Side-chain edits in a minibinder against a Knr4/Smi1-like protein

The target is a bacterial Knr4/Smi1-like domain-containing protein.

Target sequence: MLKKTTSQKVSTFLNGIDEARLIKALDACVAHLARLGCPVVSLLQPGLTAAEVARFEATLPFQLTEELRAVYRWRNGTRAQEGDILESLWFYPGFYLVSLERACEIFKERKDAPQWRKGWFPLFEDGAGDFFVVPCKKKAANRAPVIGFIHGEPEQLVEYLDVTSMIETLADCYAQGAFFVNADGFLDMDDDAHQRIARQHNPGVTEWQS

Starting binder sequence: MSDDEEVELDYDVIVALFEFARETGAGALSYAEFLQQAESEFDDDGSVEMTPGEFRRRTGVDYDDFAEYLRRLAR

Here is the predicted structure of the unmutated complex.
């Protein structure tokens, strides 16, 4: 009858996120994009206040992770309009950072789709049905994995340990020249170099262990 | 009253576990496989409980080593 031992919540040892590490990686990506002359630099929107983020979050059936909140306080994704050349929006070869309003719209449109798992919140999209998503729950977490949603694929795979690890992977890919501007003027990648760098930043993610 | 140590794993703890594995070379479990199994067992709050022994069997990581790592992060 006595209450079973109260498990000590391991998460109470965590002090939130290393926001400075995340912001440093985001700023490094922007600095590299600027060096490469990428149009997205001028299309990144000003960061939202905590109150503005909370207002969007209140329309969702879950809470954003602290990493996601920090991203949107840093910058509110990319100004994107119908008719834009999608390649000009790219933050990462093939993908652009979605504004919080657009991310909420995508979630609400997709939440009942067969391949879309409960709580998946889109952070990046290609504009053609592929995304990088973060699973969110009713109880806020500091961080969660990043999953590649590729439409038409039988599985939707974890690709990064969390948002911070993803952005550091991207920053390092820029720094090492794994991301570059190709002859057509668009961001492109050396797939083997990207895989090697992702493996270094995301140990245990089987997609990178060949 | 029995002494029972259970650990609660949510996304935060799972990410920290694999970051610990990155730093130390501990464990042999695929992140994707462990995450998939843990998610299938999550309660409504997005967590699963297991004993330290079960943790060791499923992750290859000594819970005491991982708990010490977490305590360092909390400082």
């Amino acid at each position: 009858m006595l209450k079973k031992t109260t498990s000590q919540k391991v998460s109470t040892f965590l002090n939130g996120i290393d926001e400075a590490r995340l912001i440093k990686a985001l700023d490094a990506c922007v600095a590299h994009l600027a060096r490469l002359g990428c149009p997205v630099v001028s299309l990144l929107q000003p960061g939202l206040t905590a109150a503005e983020v909370a207002r969007f979050e209140a329309t969702l059936p879950f809470q954003l992770t602290e990493e996601l909140r920090a991203v949107y306080r840093w910058r509110n994704g990319t100004r994107a309009q119908e008719g834009d050349i999608l390649e000009s929006l790219w933050f990462y070869p093939g993908f652009y950072l979605v504004s919080l309003e657009r991310a909420c719209e995508i979630f609400k449109e997709r939440k009942d789709a067969p391949q879309w798992r409960k709580g998946w919140f889109p952070l990046f999209e290609d504009g053609a049905g592929d995304f990088f998503v973060v699973p969110c729950k009713k109880k806020a977490a500091n961080r969660a994995p990043v999953i590649g949603f590729i439409h038409g694929e039988p599985e939707q795979l974890v690709e990064y340990l969390d948002v911070t690890s993803m952005i550091e992977t991207l920053a390092d890919c820029y720094a090492q020249g794994a991301f570059f501007v190709n002859a057509d003027g668009f961001l492109d990648m050396d797939d083997d170099a990207h895989q090697r760098i992702a493996r270094q930043h995301n140990p245990g993610v089987t997609e990178w262990q060949s | 009253m029995s002494d029972d140590e259970e650990v609660e794993l949510d996304y935060d703890v799972i990410v920290a576990l694999f970051e610990f594995a990155r730093e130390t070379g501990a464990g042999a479990l695929s992140y994707a496989e462990f995450l998939q199994q843990a998610e299938s067992e999550f309660d409504d709050d997005g967590s699963v409980e297991m004993t330290p022994g079960e943790f060791r069997r499923r992750t290859g990581v000594d819970y005491d080593d991982f708990a010490e790592y977490l305590r360092r992060l909390a400082r």

All structures and binding outcomes here are predictions from computer models, not measurements.

Q: Does the binder bind the target better with M1V, D12L and Y31A?

A: No, it is predicted to bind worse, so the starting design stays. Binder D12 hydrogen-bonds to target N142 and the R143 backbone, which a leucine side chain cannot do. Binder Y31 lies against target P145, V158 and L161, while binder M1 has no lasting contact. The variant cannot be placed reliably, and no single edit can be blamed.

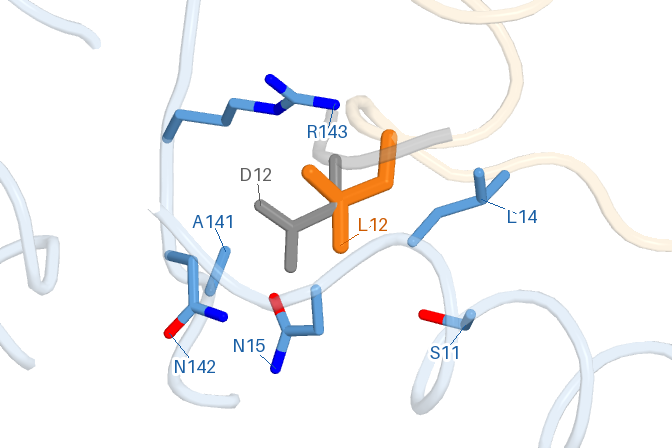
Binder edit D12L is shown near target A141, N142 and R143, with the old side chain gray, the new one orange and target residues blue. Here and below, any dashes link polar atoms that lie close in one sampled model; a bond that most other predictions lack is treated as absent in the text.

Q: After V7L and Y11I, how well does this binder bind?

A: Probably less well, by the prediction, and both edits are dropped. Binder V7 touches target V10, and Y11, on the binder's first helix, rests against target P135, K137, A144 and P145. Isoleucine may be too short to cover that surface, though the variant's position is too uncertain to confirm this.

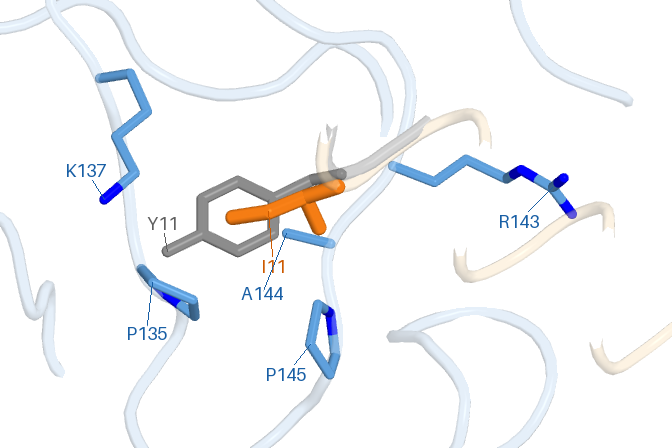
Binder edit Y11I is shown with target P135, K137, A144 and P145.

Q: Are E6T and F42M likely to harm binding?

A: No, they are predicted to help, and this becomes the best design so far. Both sit in binder loops, where the old residues only graze the target. Binder T6 now forms backbone hydrogen bonds with target T6 and Q8, and binder M42 settles against target K137. Nearby, binder D44 gains a backbone hydrogen bond with target K138. Either edit, or both, could explain the gain.

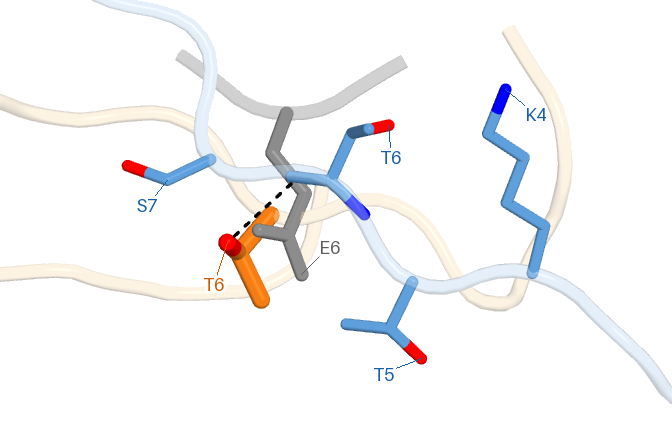
Binder edit E6T is shown with target K4, T5, T6 and S7.

Q: Do D4P and D45F disrupt the binder's association with the target?

A: No, modelled association is about the same, and neither edit is kept. Binder loop residue D4 has only a glancing contact with target T6 to lose. Binder F45 keeps the aspartate's contact with target K139 and adds K138, with no evident net benefit.

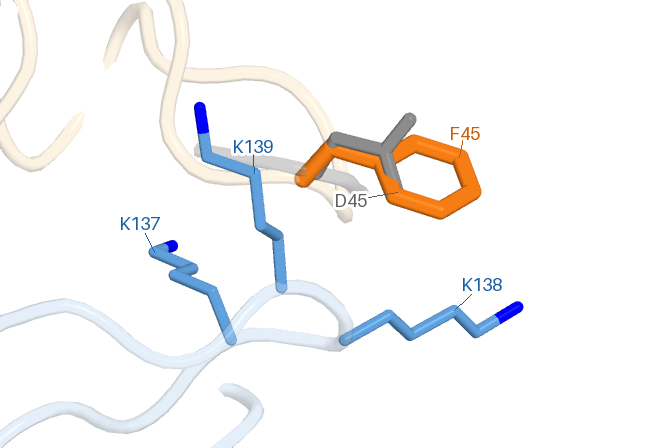
Binder edit D45F is shown with target K137, K138 and K139.

Q: Is it true, as my colleague thinks, that the variant with E39F and M42D binds more poorly than the best design so far?

A: Yes, it is predicted to bind far more poorly and is set aside. E39, on the binder's second helix, forms a salt bridge with target R117 that phenylalanine cannot make. M42D removes the methionine lying against target K137. Either loss could matter, but the variant has no dependable pose to inspect.

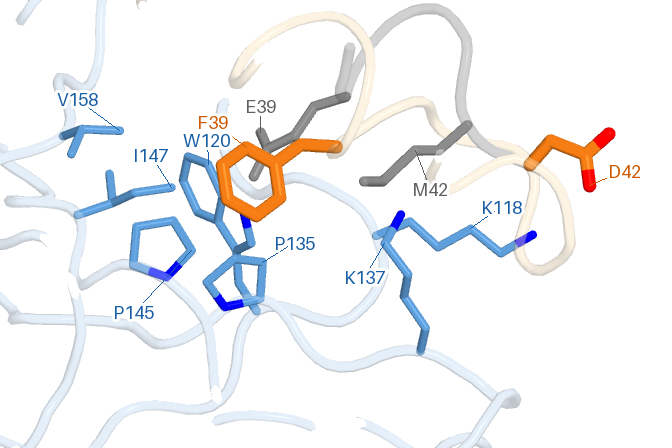
Binder edits E39F and M42D are shown with target W120, P135, K137 and I147.

Q: Would Y11I with A16S be a gain or a loss for binding?

A: A predicted loss, so neither is adopted. Binder I11 reaches only target A144, giving up P135, K137 and P145. Binder S16 adds a hydrogen bond to target R143, apparently too little to compensate. Both steps containing Y11I fare worse, which suggests that this patch prefers a broad ring.

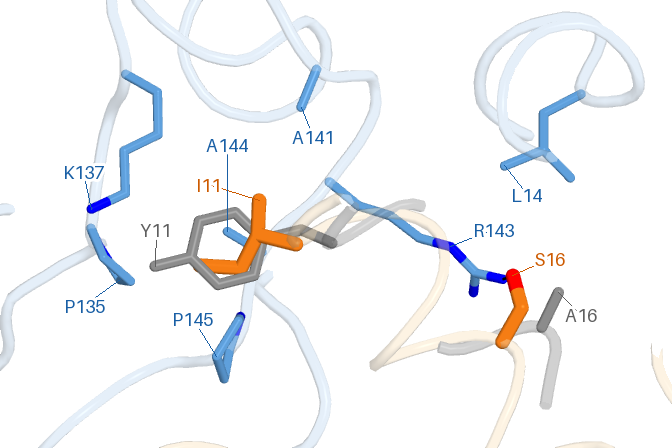
Binder edits Y11I and A16S are shown with target P135, K137, R143, A144 and P145.

Q: Does the binder bind the target better with D4S and R22L?

A: No, computed binding is about the same, and the best design so far stands. Binder S4 makes no stable contact. On the binder's first helix, L22 touches target P203 as the arginine does, so that contact seems not to need a charge.

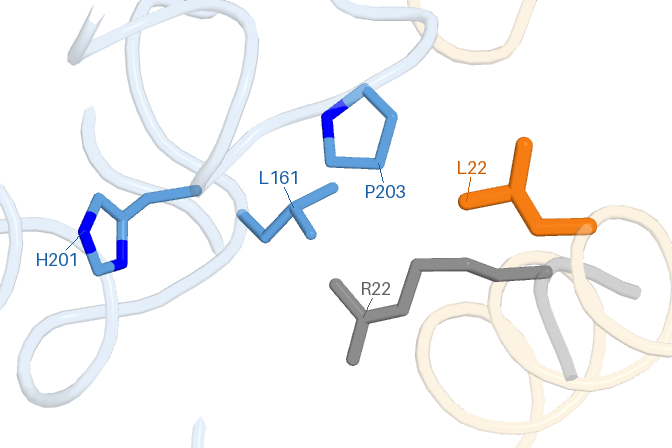
Binder edit R22L is shown with target L161, H201 and P203.

Q: After V15F and L73W, how well does this binder bind?

A: Far better, the prediction says, and both edits are carried forward. On the binder's first helix, V15 touches only target R143, whereas F15 spans R143, A144, L161 and D162, plausibly filling space that valine leaves open. On its fourth helix, position 73 trades target L14 for F13. The binder also shifts, bringing its E39 against target P135 and I147. This step alone cannot divide the credit.

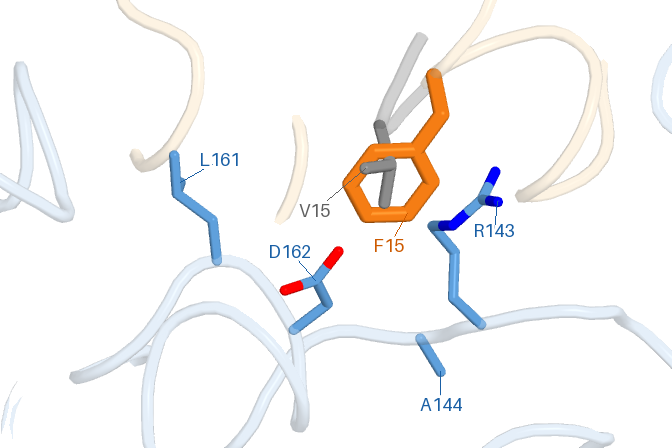
Binder edit V15F is shown with target R143, A144, L161 and D162.

Q: Are L35F, E39L and D44K likely to harm binding?

A: Yes, they are predicted to be very harmful and are discarded. Binder L39 still touches target I147 but loses the glutamate's salt bridge to R117 and hydrogen bond to W120. Binder K44 loses the aspartate's salt bridges to target K118 and K138, and binder F35 exchanges target L161 for V158 as the pose moves. Removing acids that face a basic surface is a plausible cause.

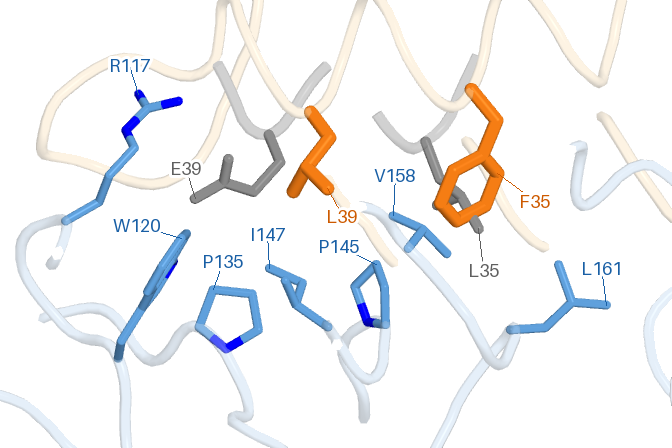
Binder edits E39L and L35F are shown with target R117, W120, P145, I147, V158 and L161.

Q: Do F15V, D44S and W73V disrupt the binder's association with the target?

A: Yes, modelled association is much weaker, so the best design so far is unchanged. Binder V15 retains target R143 and L161 but loses A144 and D162, and binder V73 does not reach target F13. Binder S44 keeps the backbone hydrogen bond to target K138 without the salt bridges. Both recently added rings are gone, which may explain the drop.

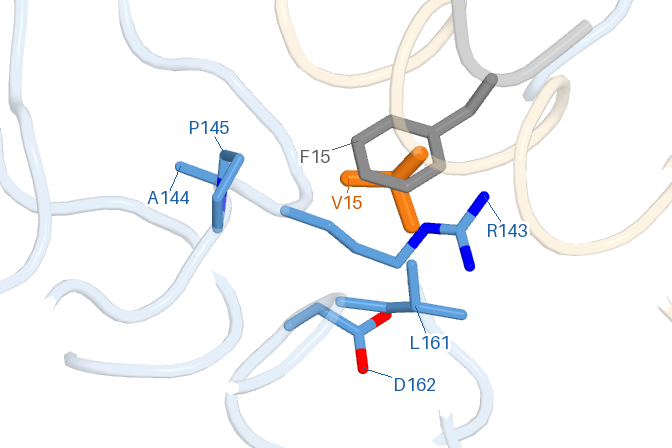
Binder edit F15V is shown with target R143, A144, L161 and D162.

Q: My colleague expects E8R with E49V to bind more poorly than the best design so far. Is that so?

A: Yes, the prediction agrees, and the pair is dropped. E49, on the binder's second strand, has a salt bridge to target K3 that valine loses. Binder position 8 has no steady contact before or after. The lost bridge may be responsible, although contacts also change elsewhere.

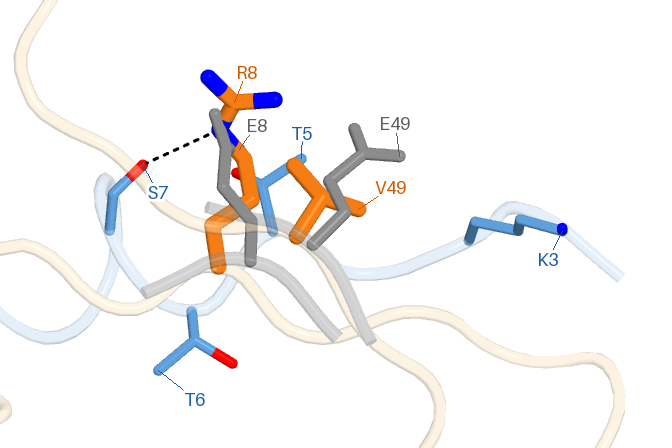
Binder edits E8R and E49V are shown with target K3, T5, T6 and S7.

Q: Would E8S with E39F be a gain or a loss for binding?

A: A large predicted loss, so neither is kept. Binder position 8 again makes no lasting contact. Binder F39 lies against target P135 and P145 in an altered pose, without the links to R117 and W120. Nonpolar contact seems a poor substitute for those polar bonds.

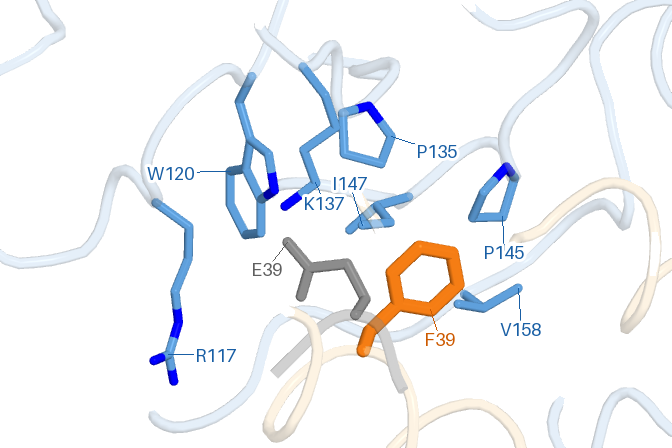
Binder edit E39F is shown with target R117, W120, P135 and P145.

Q: Does the binder bind the target better with D44P and L70E?

A: No, predicted binding is about the same, and the edits are not carried forward. Binder P44 gives up the salt bridges to target K118 and K138 but preserves the backbone hydrogen bond to K138. Binder E70 keeps the leucine's contact with target V10 and adds T12. The charge at binder position 44 therefore looks dispensable, unless gains elsewhere mask its loss.

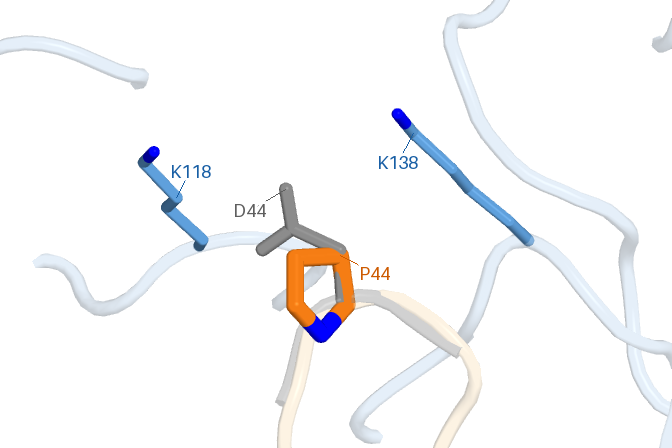
Binder edit D44P is shown with target K118 and K138.

Q: After Q36A and E39R, how well does this binder bind?

A: Far less well, by the prediction, and the variant is set aside. Binder Q36 hydrogen-bonds to the backbone of target Q156 and V158, which alanine's side chain cannot do. E39R puts a positive charge where the binder faces target R117. Repulsion is a reasonable guess, but no reliable pose is available to check it.

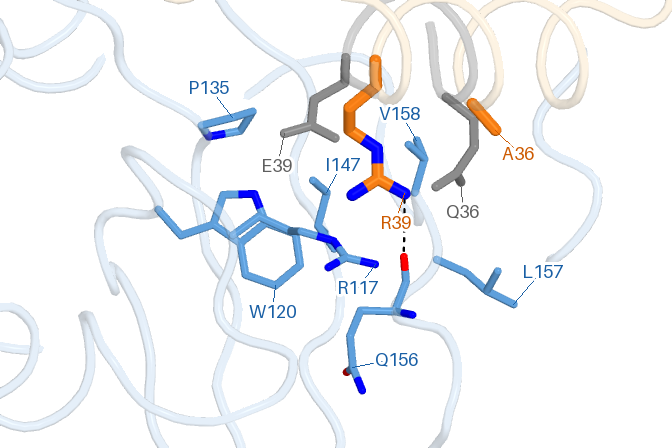
Binder edits E39R and Q36A are shown with target R117, W120, Q156, L157 and V158.

Q: Are E39A, A67R and A74Q likely to harm binding?

A: Yes, the expected harm is large, and none is kept. Binder A39 retains none of the glutamate's contacts. Binder R67 loses the alanine's contact with target L2, while binder Q74 picks up target L14. The edits are not separated, but the result fits a need for glutamate at binder position 39.

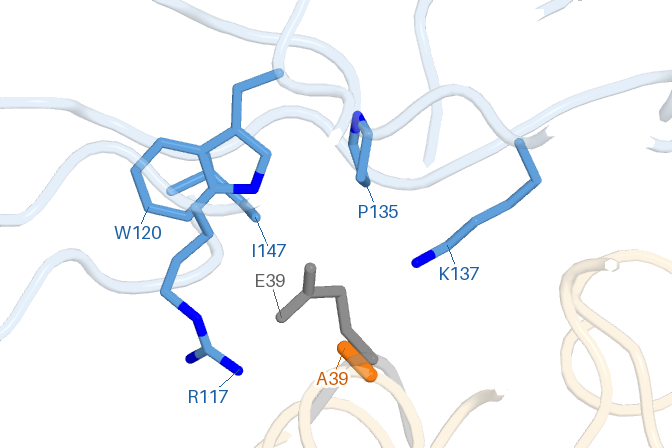
Binder edit E39A is shown with target R117, W120, P135 and I147.

Q: Do A16D and E39Y disrupt the binder's association with the target?

A: Yes, computed association is badly disrupted, so the best design so far stands. Binder position 16 touches target L14 either way. Binder Y39 lies against target R117, W120 and I147 but makes neither the salt bridge nor the hydrogen bond. As the pose moves, binder D44 also loses its backbone bond to target K138. Simply filling the glutamate's space appears insufficient.

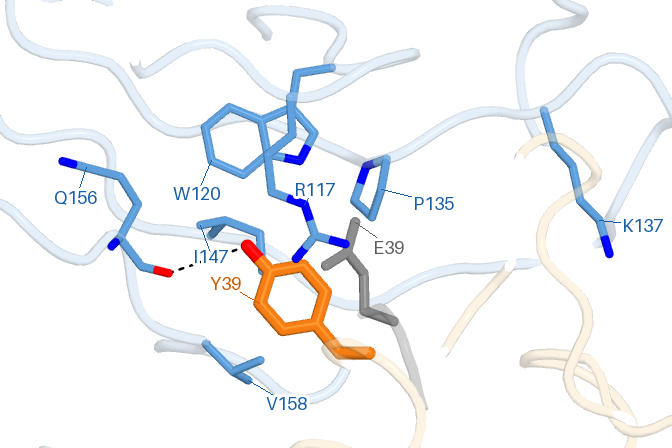
Binder edit E39Y is shown with target R117, W120 and I147.

Q: Is my colleague correct that the variant with Y31A, D44S and W73N binds more poorly than the best design so far?

A: No, it is predicted to bind more strongly, and all three edits are kept. Binder A31 only brushes target L161, binder N73 leaves target F13, and binder S44 holds the backbone bond to target K138 without the salt bridges. These local losses do not explain the gain. It may come from a shifted pose in which binder E39 adds a salt bridge to target K137 and a backbone hydrogen bond to R117.

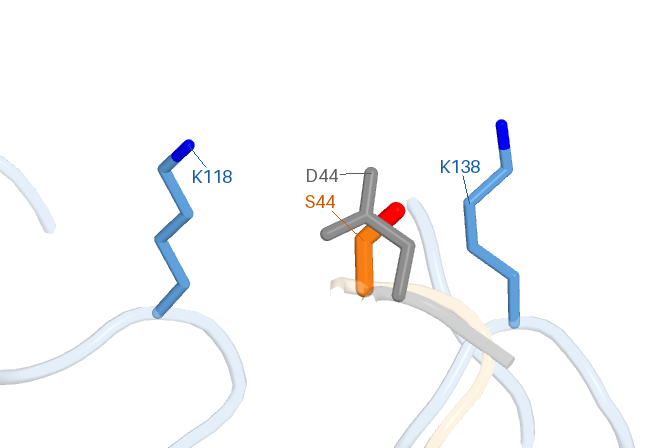
Binder edit D44S is shown with target K118 and K138.

This last variant is the best overall and is predicted to bind far better than the start, with a confidently modelled interface. Relative to the start, it carries E6T, V15F, Y31A, F42M, D44S and L73N.

Final binder sequence: MSDDETVELDYDVIFALFEFARETGAGALSAAEFLQQAESEMDSDGSVEMTPGEFRRRTGVDYDDFAEYLRRNAR

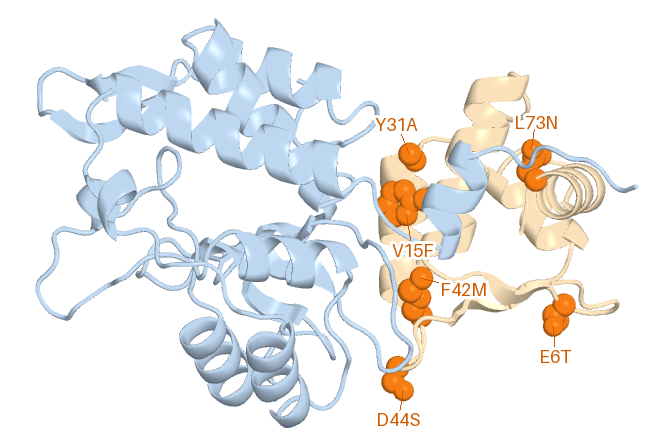
The final complex is shown with the target pale blue, the binder pale orange and the side chains that differ from the start as orange spheres.

The predictions most consistently favor glutamate at binder position 39, where it pairs with target R117 and K137 and hydrogen-bonds to W120. Every variant with phenylalanine, leucine, arginine, alanine or tyrosine there fares far worse, though each also carries other edits. On the same helix, the favored design keeps a polar Q36 for the backbone of target Q156 and V158, and a nonpolar L35 for target P145 and L161.

On the binder's first helix, the predictions favor aromatic rings: Y11 against target P135, A144 and P145, and F15 against target R143, A144, L161 and D162. Between them, binder D12 hydrogen-bonds to target N142. In the binder's loop, M42 rests on target K137, and position 44 bonds to target K138 through its backbone, a role that aspartate, serine and proline all fill.

Binder positions 4, 22 and 45 appear tolerant of the edits tried, and the best design needs no large ring at 31 or 73. The changes the predictions advise against are replacing binder E39, shrinking the rings at 11 and 15 and, less certainly, removing the polar side chains at 12, 36 and 49.